Interviewer: The target is large ribosomal subunit protein uL29 from Candidatus Roizmanbacteria.

Target sequence: MRKIINEIKKKSITELENETVNLRNELAKLKLESAVNQVKDTNIIMKKRKELAVVLTILGQKKEIEKINNLNETS

Starting nanobody, numbered sequentially: QVQLQESGGGLVQAGGSLRLSCTASGRTLALSAVGWFRQAPGKEREFVATVLVILGATDYADSVKGRFTISRDNAKNTVYLQMNSLKPEDTAVYYCAASEGLYLERPSDADYWGQGTQVTVSS

Structure prediction before any mutation:
Amino acid sequence: MRKIINEIKKKSITELENETVNLRNELAKLKLESAVNQVKDTNIIMKKRKELAVVLTILGQKKEIEKINNLNETS
Amino acid sequence: QVQLQESGGGLVQAGGSLRLSCTASGRTLALSAVGWFRQAPGKEREFVATVLVILGATDYADSVKGRFTISRDNAKNTVYLQMNSLKPEDTAVYYCAASEGLYLERPSDADYWGQGTQVTVSS
């Protein structure tokens, strides 16, 4: 496992949610720029989508853990 | 398609500090990670630090952890490496590197390189 993944996992749910918004915006900008500039690297958009997918997977895992912890905190 | 320009290197006494800058130009939306590597004479390029452009997560080589801090200013397309408590063994040419992918931990991960800036730490 790459060390940077562990650093992403340390971020809070709120931070990761904000970063998914930022990633979606950057992906949209990249798609527009690629169309205008006819970018030859056909994999760049897929690489950016993979980055978003990694963050969404981590976010989902953290939300599941939070859900379990909240059930255990009978209040 | 992306150009990286380093600045801020120089000569400093042991225990001193320097801040390196790396400014990106060109198609910078393609970048996911920016970081620093260094190469001492007779040695291979080694990882120093990386930061994810959007997510802001950082990672450091064990040899610099606690002394060096990487940060970014996306408005200026600039990444900084604050180097504190410098030691003679930190003497090297420091290279800015960037990747279109999430990972920038090895020289082979880098898609773009800067020209390098010399840092010399005297005892």
């Amino acid at each position: 496992m790459r060390k940077i993944i562990n650093e992403i996992k340390k971020k809070s749910i709120t931070e990761l949610e904000n970063e998914t918004v930022n990633l979606r915006n950057e992906l949209a900008k990249l798609k527009l720029e690629s169309a205008v500039n006819q970018v030859k690297d056909t994999n760049i958009i897929m690489k950016k989508r993979k980055e978003l997918a990694v963050v969404l997977t981590i976010l989902g895992q953290k939300k599941e853990i939070e859900k379990i912890n909240n059930l255990n905190e009978t209040s | 398609q992306v150009q990286l320009q380093e600045s801020g290197g120089g000569l400093v006494q042991a225990g001193g500090s320097l801040r390196l800058s790396c400014t990106a130009s060109g198609r910078t939306l393609a970048l996911s990670a920016v970081g620093w590597f260094r190469q001492a004479p007779g040695k291979e390029r080694e990882f120093v630090a990386t930061v994810l452009v959007i997510l802001g997560a950082t990672d450091y080589a064990d040899s610099v952890k606690g002394r060096f801090t990487i940060s970014r200013d996306n408005a200026k397309n600039t990444v900084y490496l604050q180097m504190n408590s410098l030691k003679p063994e930190d003497t090297a040419v420091y290279y800015c590197a960037a990747s279109e992918g999430l990972y920038l931990e090895r020289p082979s991960d880098a898609d773009y390189w800067g020209q390098g800036t010399q840092v010399t730490v005297s005892s």

Every structure and outcome here is a computational prediction, not an assay result.

What is the expected binding outcome of the nanobody's CDR2 mutations T50→F and A57→Y? T50 grazes target I4, and A57 rests against target E7 and I8.

Designer: Greatly diminished binding is predicted, with no reliable complex. Two aromatic rings may be too bulky here, though I can't separate their effects.

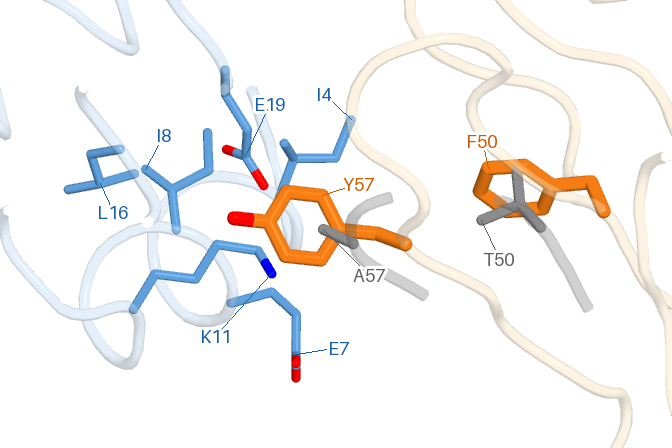
A57→Y and T50→F near target I4, E7 and I8, with old side chains gray, new ones orange and target residues blue. Only one of the repeated predictions is pictured each time, with dashes for its possible hydrogen bonds; the text follows the consensus of the predictions, so the two can differ.

Interviewer: Does L55→V in CDR2 improve recognition? The leucine contacts target I8, E19, L23 and V55, and its backbone hydrogen-bonds to target K11.

Designer: Yes, predicted recognition improves, and this becomes the working design. The valine packs against target K11 and L23. A shorter hydrophobic side chain may fit more easily, but the contacts alone don't explain the gain.

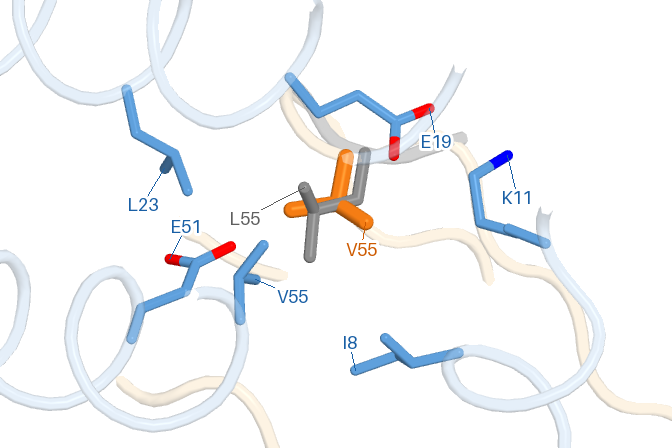
L55→V among target I8, K11, E19, L23 and V55.

Interviewer: How does E105→A in CDR3 rank against the working design? The glutamate forms a salt bridge with target R2.

Designer: Far below it in predicted binding, without a dependable pose. Alanine cannot pair with arginine, so that salt bridge probably anchors the loop.

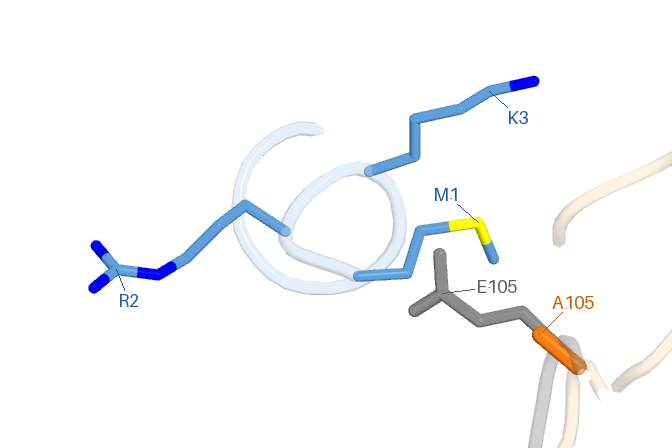
E105→A beside target M1, R2 and K3.

Interviewer: Tell me what G56→N, E100→Y and R106→N do to predicted affinity. G56 brushes target K11, E100 contacts target I44 and pairs with K47, and R106 sits near the similarly charged target R2.

Designer: They lower predicted affinity. N56 still only brushes K11, N106 has no stable partner, and Y100 keeps I44 but loses K47. The nanobody's D109 also loses its salt bridge to R2. Those lost charge pairs may contribute, but no single mutation can be blamed.

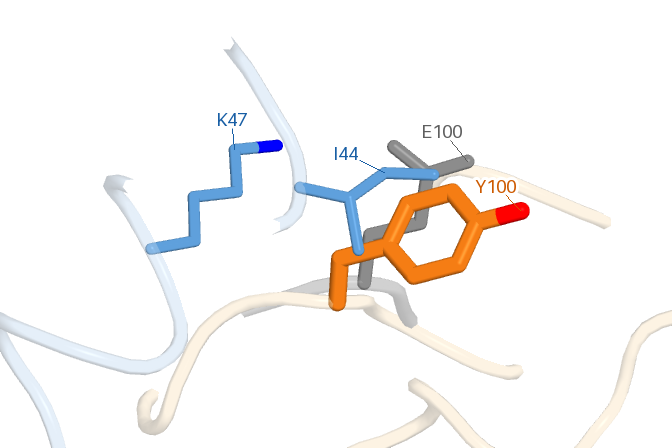
E100→Y beside target I44 and K47.

Interviewer: What do you expect from L29→S with D59→L? In CDR1, L29 lies against target K29 and L30. In CDR2, D59 contacts target K3, close to the acidic target E7.

Designer: Binding is expected to improve, so both join the working design. S29 hydrogen-bonds to target E33, while L59 keeps the K3 contact without putting a negative charge near E7. Either the new bond or the reduced repulsion could help.

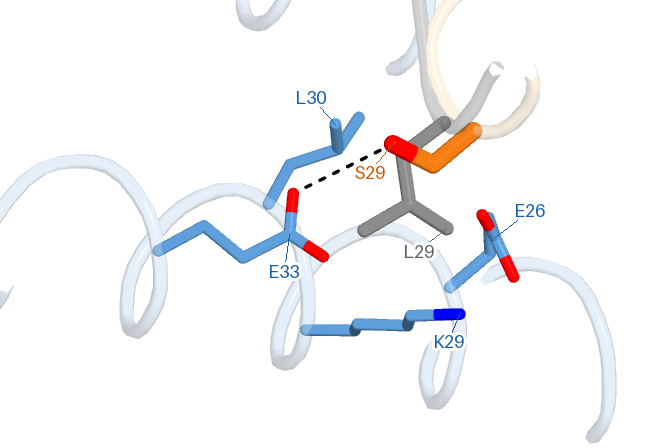
L29→S near target E26, K29, L30 and E33.

Interviewer: Is the target better recognized with A57→M alone, replacing the alanine against target E7 and I8?

Designer: No, predicted recognition is much worse, and no convincing pose emerges. Even a flexible side chain seems too large this close to the target helix.

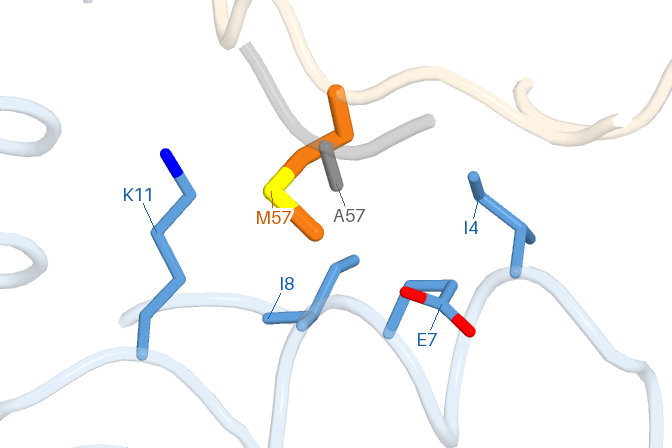
A57→M near target I4, E7, I8 and K11.

Interviewer: Where does S32→V rank? This CDR1 serine hydrogen-bonds to target K48 and E51.

Designer: Far below the working design in the predictions. Valine touches E51 but makes neither bond. These charged target residues probably favor a small polar neighbor.

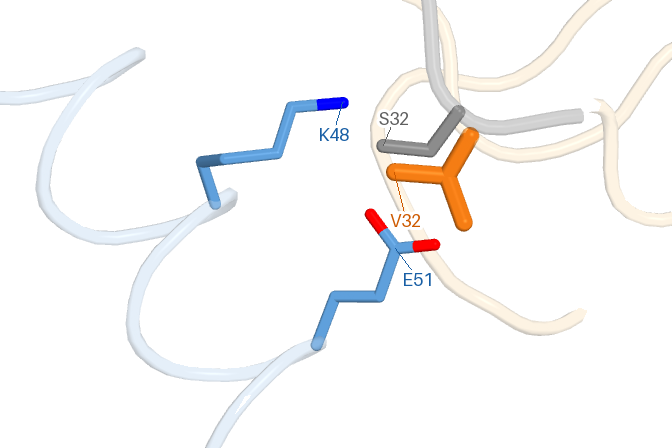
S32→V beside target K48 and E51.

Interviewer: What happens to modelled affinity with G101→K, Y103→T and R106→T in CDR3? G101 skims target K47, Y103 covers target R2, I4 and I5, and R106 is near R2.

Designer: Predicted affinity falls sharply, with no trustworthy complex. Losing the ring could remove important packing, and the new lysine could repel K47, but this design can't distinguish the causes.

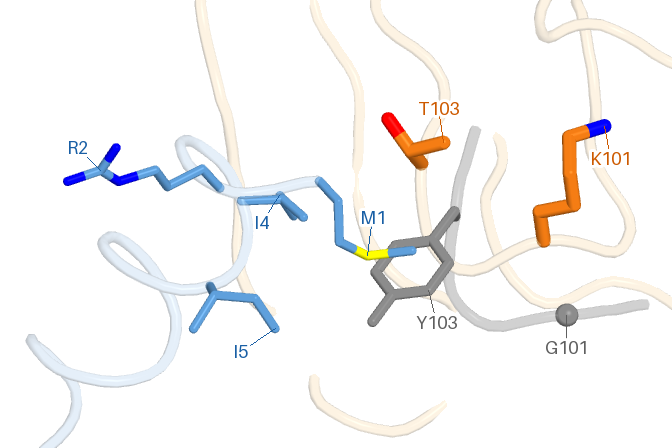
Y103→T and G101→K, with target M1, R2, I4 and I5.

Interviewer: What is the likely outcome of S32→R, replacing the serine bonded to target K48 and E51?

Designer: Predicted binding is much weaker. Arginine gains salt bridges to target E26 and E51, but brings positive charge near K48. The nanobody also loses L31's backbone bond to K48 and A30's contact with target I44. The long side chain seems to unsettle CDR1, outweighing the new bridges.

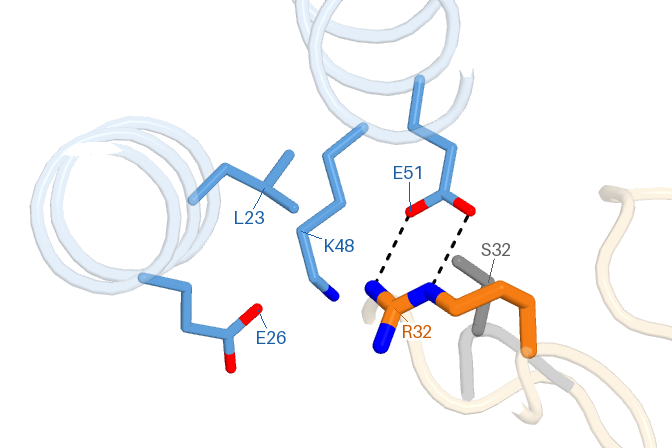
S32→R among target L23, E26, K48 and E51.

Interviewer: Does Y103→L improve recognition, replacing the ring over target R2, I4 and I5?

Designer: No, predicted recognition worsens greatly. Leucine retains only R2. Being hydrophobic is apparently not enough, and reaching both isoleucines may take a broad ring.

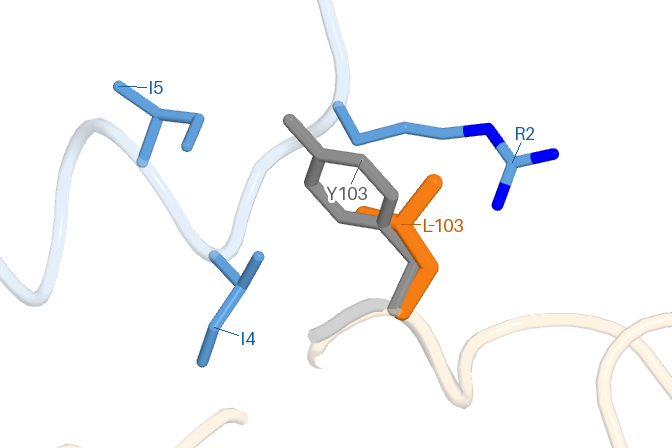
Y103→L beside target R2, I4 and I5.

Interviewer: How do S32→I, L52→I and R106→G rank together? S32 bonds to target K48 and E51, L52 in CDR2 contacts target I4 and I8, and R106 neighbors target R2.

Designer: Far below the working design, with no reliable pose predicted. Isoleucine lacks serine's hydroxyl, as valine did, which might be enough to explain it. The other mutations can't be judged separately.

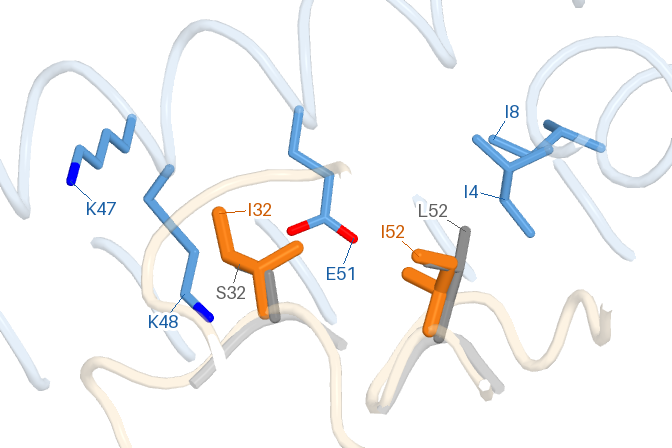
S32→I and L52→I, with target I4, I8, K48 and E51.

Interviewer: Tell me how A57→V and L59→D affect computed affinity. A57 touches target E7 and I8, and L59 touches target K3.

Designer: They lower predicted affinity considerably. V57 adds contacts with target I4 and K11, while D59 forms a salt bridge with K3 but again approaches E7. Crowding at 57 would fit the methionine result, though charge repulsion could also contribute.

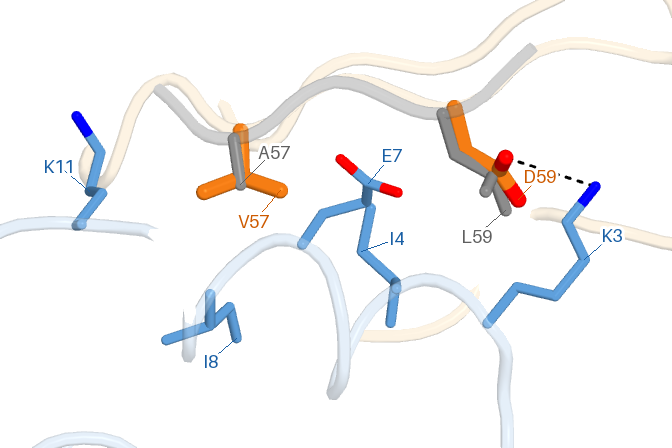
A57→V and L59→D near target K3, I4, E7, I8 and K11.

Interviewer: What do you expect of S32→Q with V55→L? S32 bonds to target K48 and E51, and the nanobody's V55 contacts target I8 and K11.

Designer: Modelled binding is greatly diminished. Q32 touches E51 and bonds to target K47's backbone, while the nanobody's L31 loses its bond to K48. L55 reaches target E19 and V55 again. Glutamine may be too long despite its polarity, but this design also undoes the favorable shortening at 55.

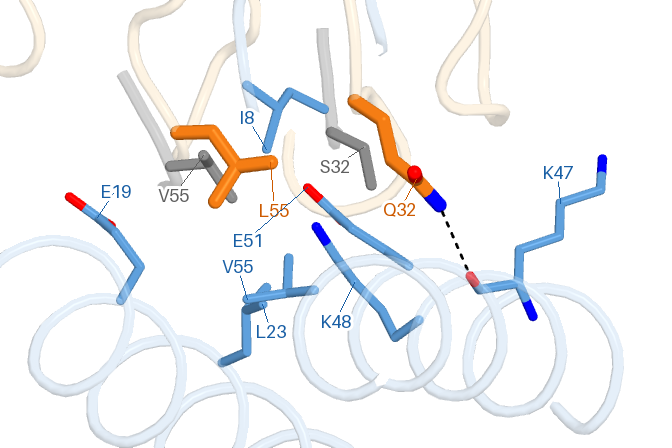
V55→L and S32→Q, with target I8, E19, K47, K48, E51 and V55.

Interviewer: Do S32→D and D111→Y improve recognition? S32 has its bonds to target K48 and E51, while D111 in CDR3 only grazes target K47.

Designer: No, predicted recognition is far poorer. Y111 remains peripheral, and D32 pairs with K48 but sits near the negative E51. I suspect either charge at 32 is repelled by one neighbor, although Y111 may share the blame.

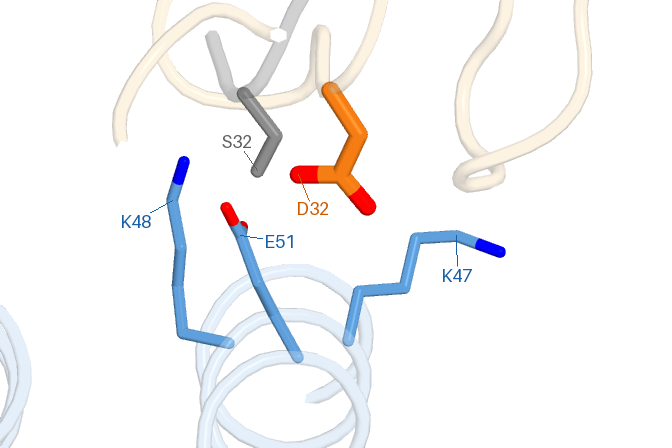
S32→D near target K47, K48 and E51.

Interviewer: Where would you place G56→R with Y103→F? G56 lightly touches target K11, and Y103 lies across target R2, I4 and I5.

Designer: Below the working design in predicted binding. F103 keeps all three contacts, and R56 only skims K11 and target E19, so the contacts don't explain the decline. Losing either glycine's flexibility or tyrosine's hydroxyl could matter.

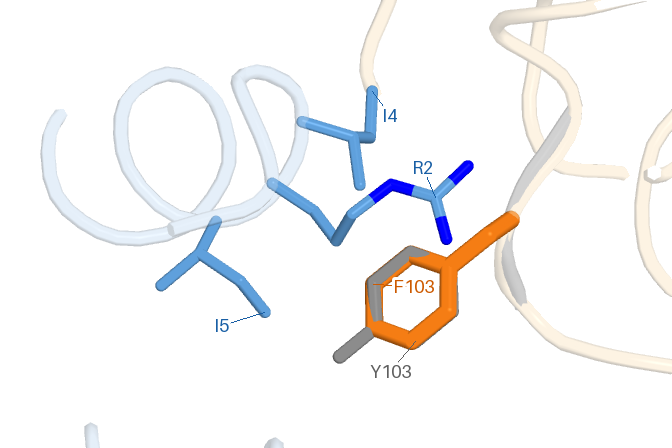
Y103→F beside target R2, I4 and I5.

Interviewer: What do I54→V, E100→Q and D109→E do to expected affinity? I54 in CDR2 contacts target N22 and L23. In CDR3, E100 pairs with target K47, and D109 with target R2.

Designer: They raise predicted affinity, and all three are kept. The nanobody's V54 retains both contacts, E109 retains R2, and Q100 trades the salt bridge for packing against target I44. Its S29 now bonds to target E26 and K48 and touches L30, while S32 loses its K48 bond. CDR1 may settle more favorably, but no one mutation gets the credit.

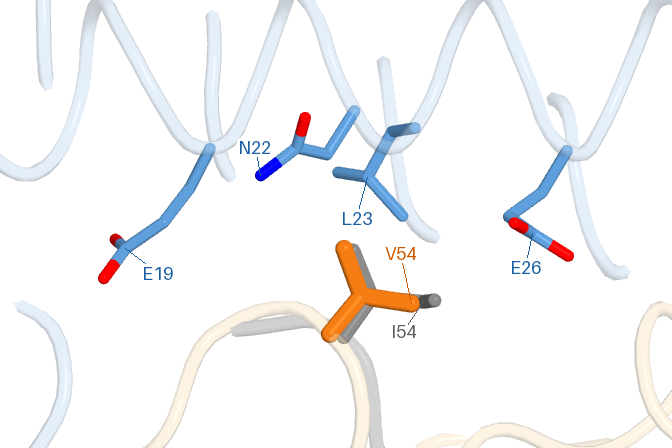
I54→V near target E19, N22, L23 and E26.

Interviewer: Which design is best overall?

Designer: That one, carrying L29→S, I54→V, L55→V, D59→L, E100→Q and D109→E. It has a confidently modelled interface and far better predicted binding than the start.

Final sequence: QVQLQESGGGLVQAGGSLRLSCTASGRTSALSAVGWFRQAPGKEREFVATVLVVVGATLYADSVKGRFTISRDNAKNTVYLQMNSLKPEDTAVYYCAASQGLYLERPSEADYWGQGTQVTVSS

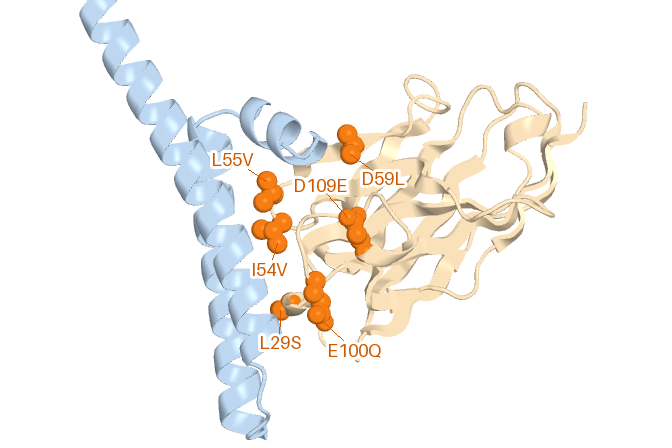
The final complex, with the target pale blue, the nanobody pale orange and side chains that differ from the start as orange spheres.

Interviewer: What does this target want from a binder?

Designer: The predictions favor acidic side chains at binder positions 105 and 109 facing target R2, and an aromatic ring at 103, with tyrosine best supported, over target I4 and I5. In CDR2, they favor compact hydrophobic residues along the target's helices: L52 and A57 against I8, valine at 54 against N22 and L23, and valine at 55 against I8 and K11. In CDR1, they favor a small, neutral hydrogen-bonding residue, S32, beside target E51. Serine at 29, leucine at 59 and glutamine at 100 also appear to suit it, though each helped only as part of a group.

They disfavor enlarging binder position 57, removing the ring at 103 or the charge at 105, and putting a hydrophobic, long or charged residue at 32. Extra contacts or salt bridges don't reliably improve predicted binding, especially beside a like charge.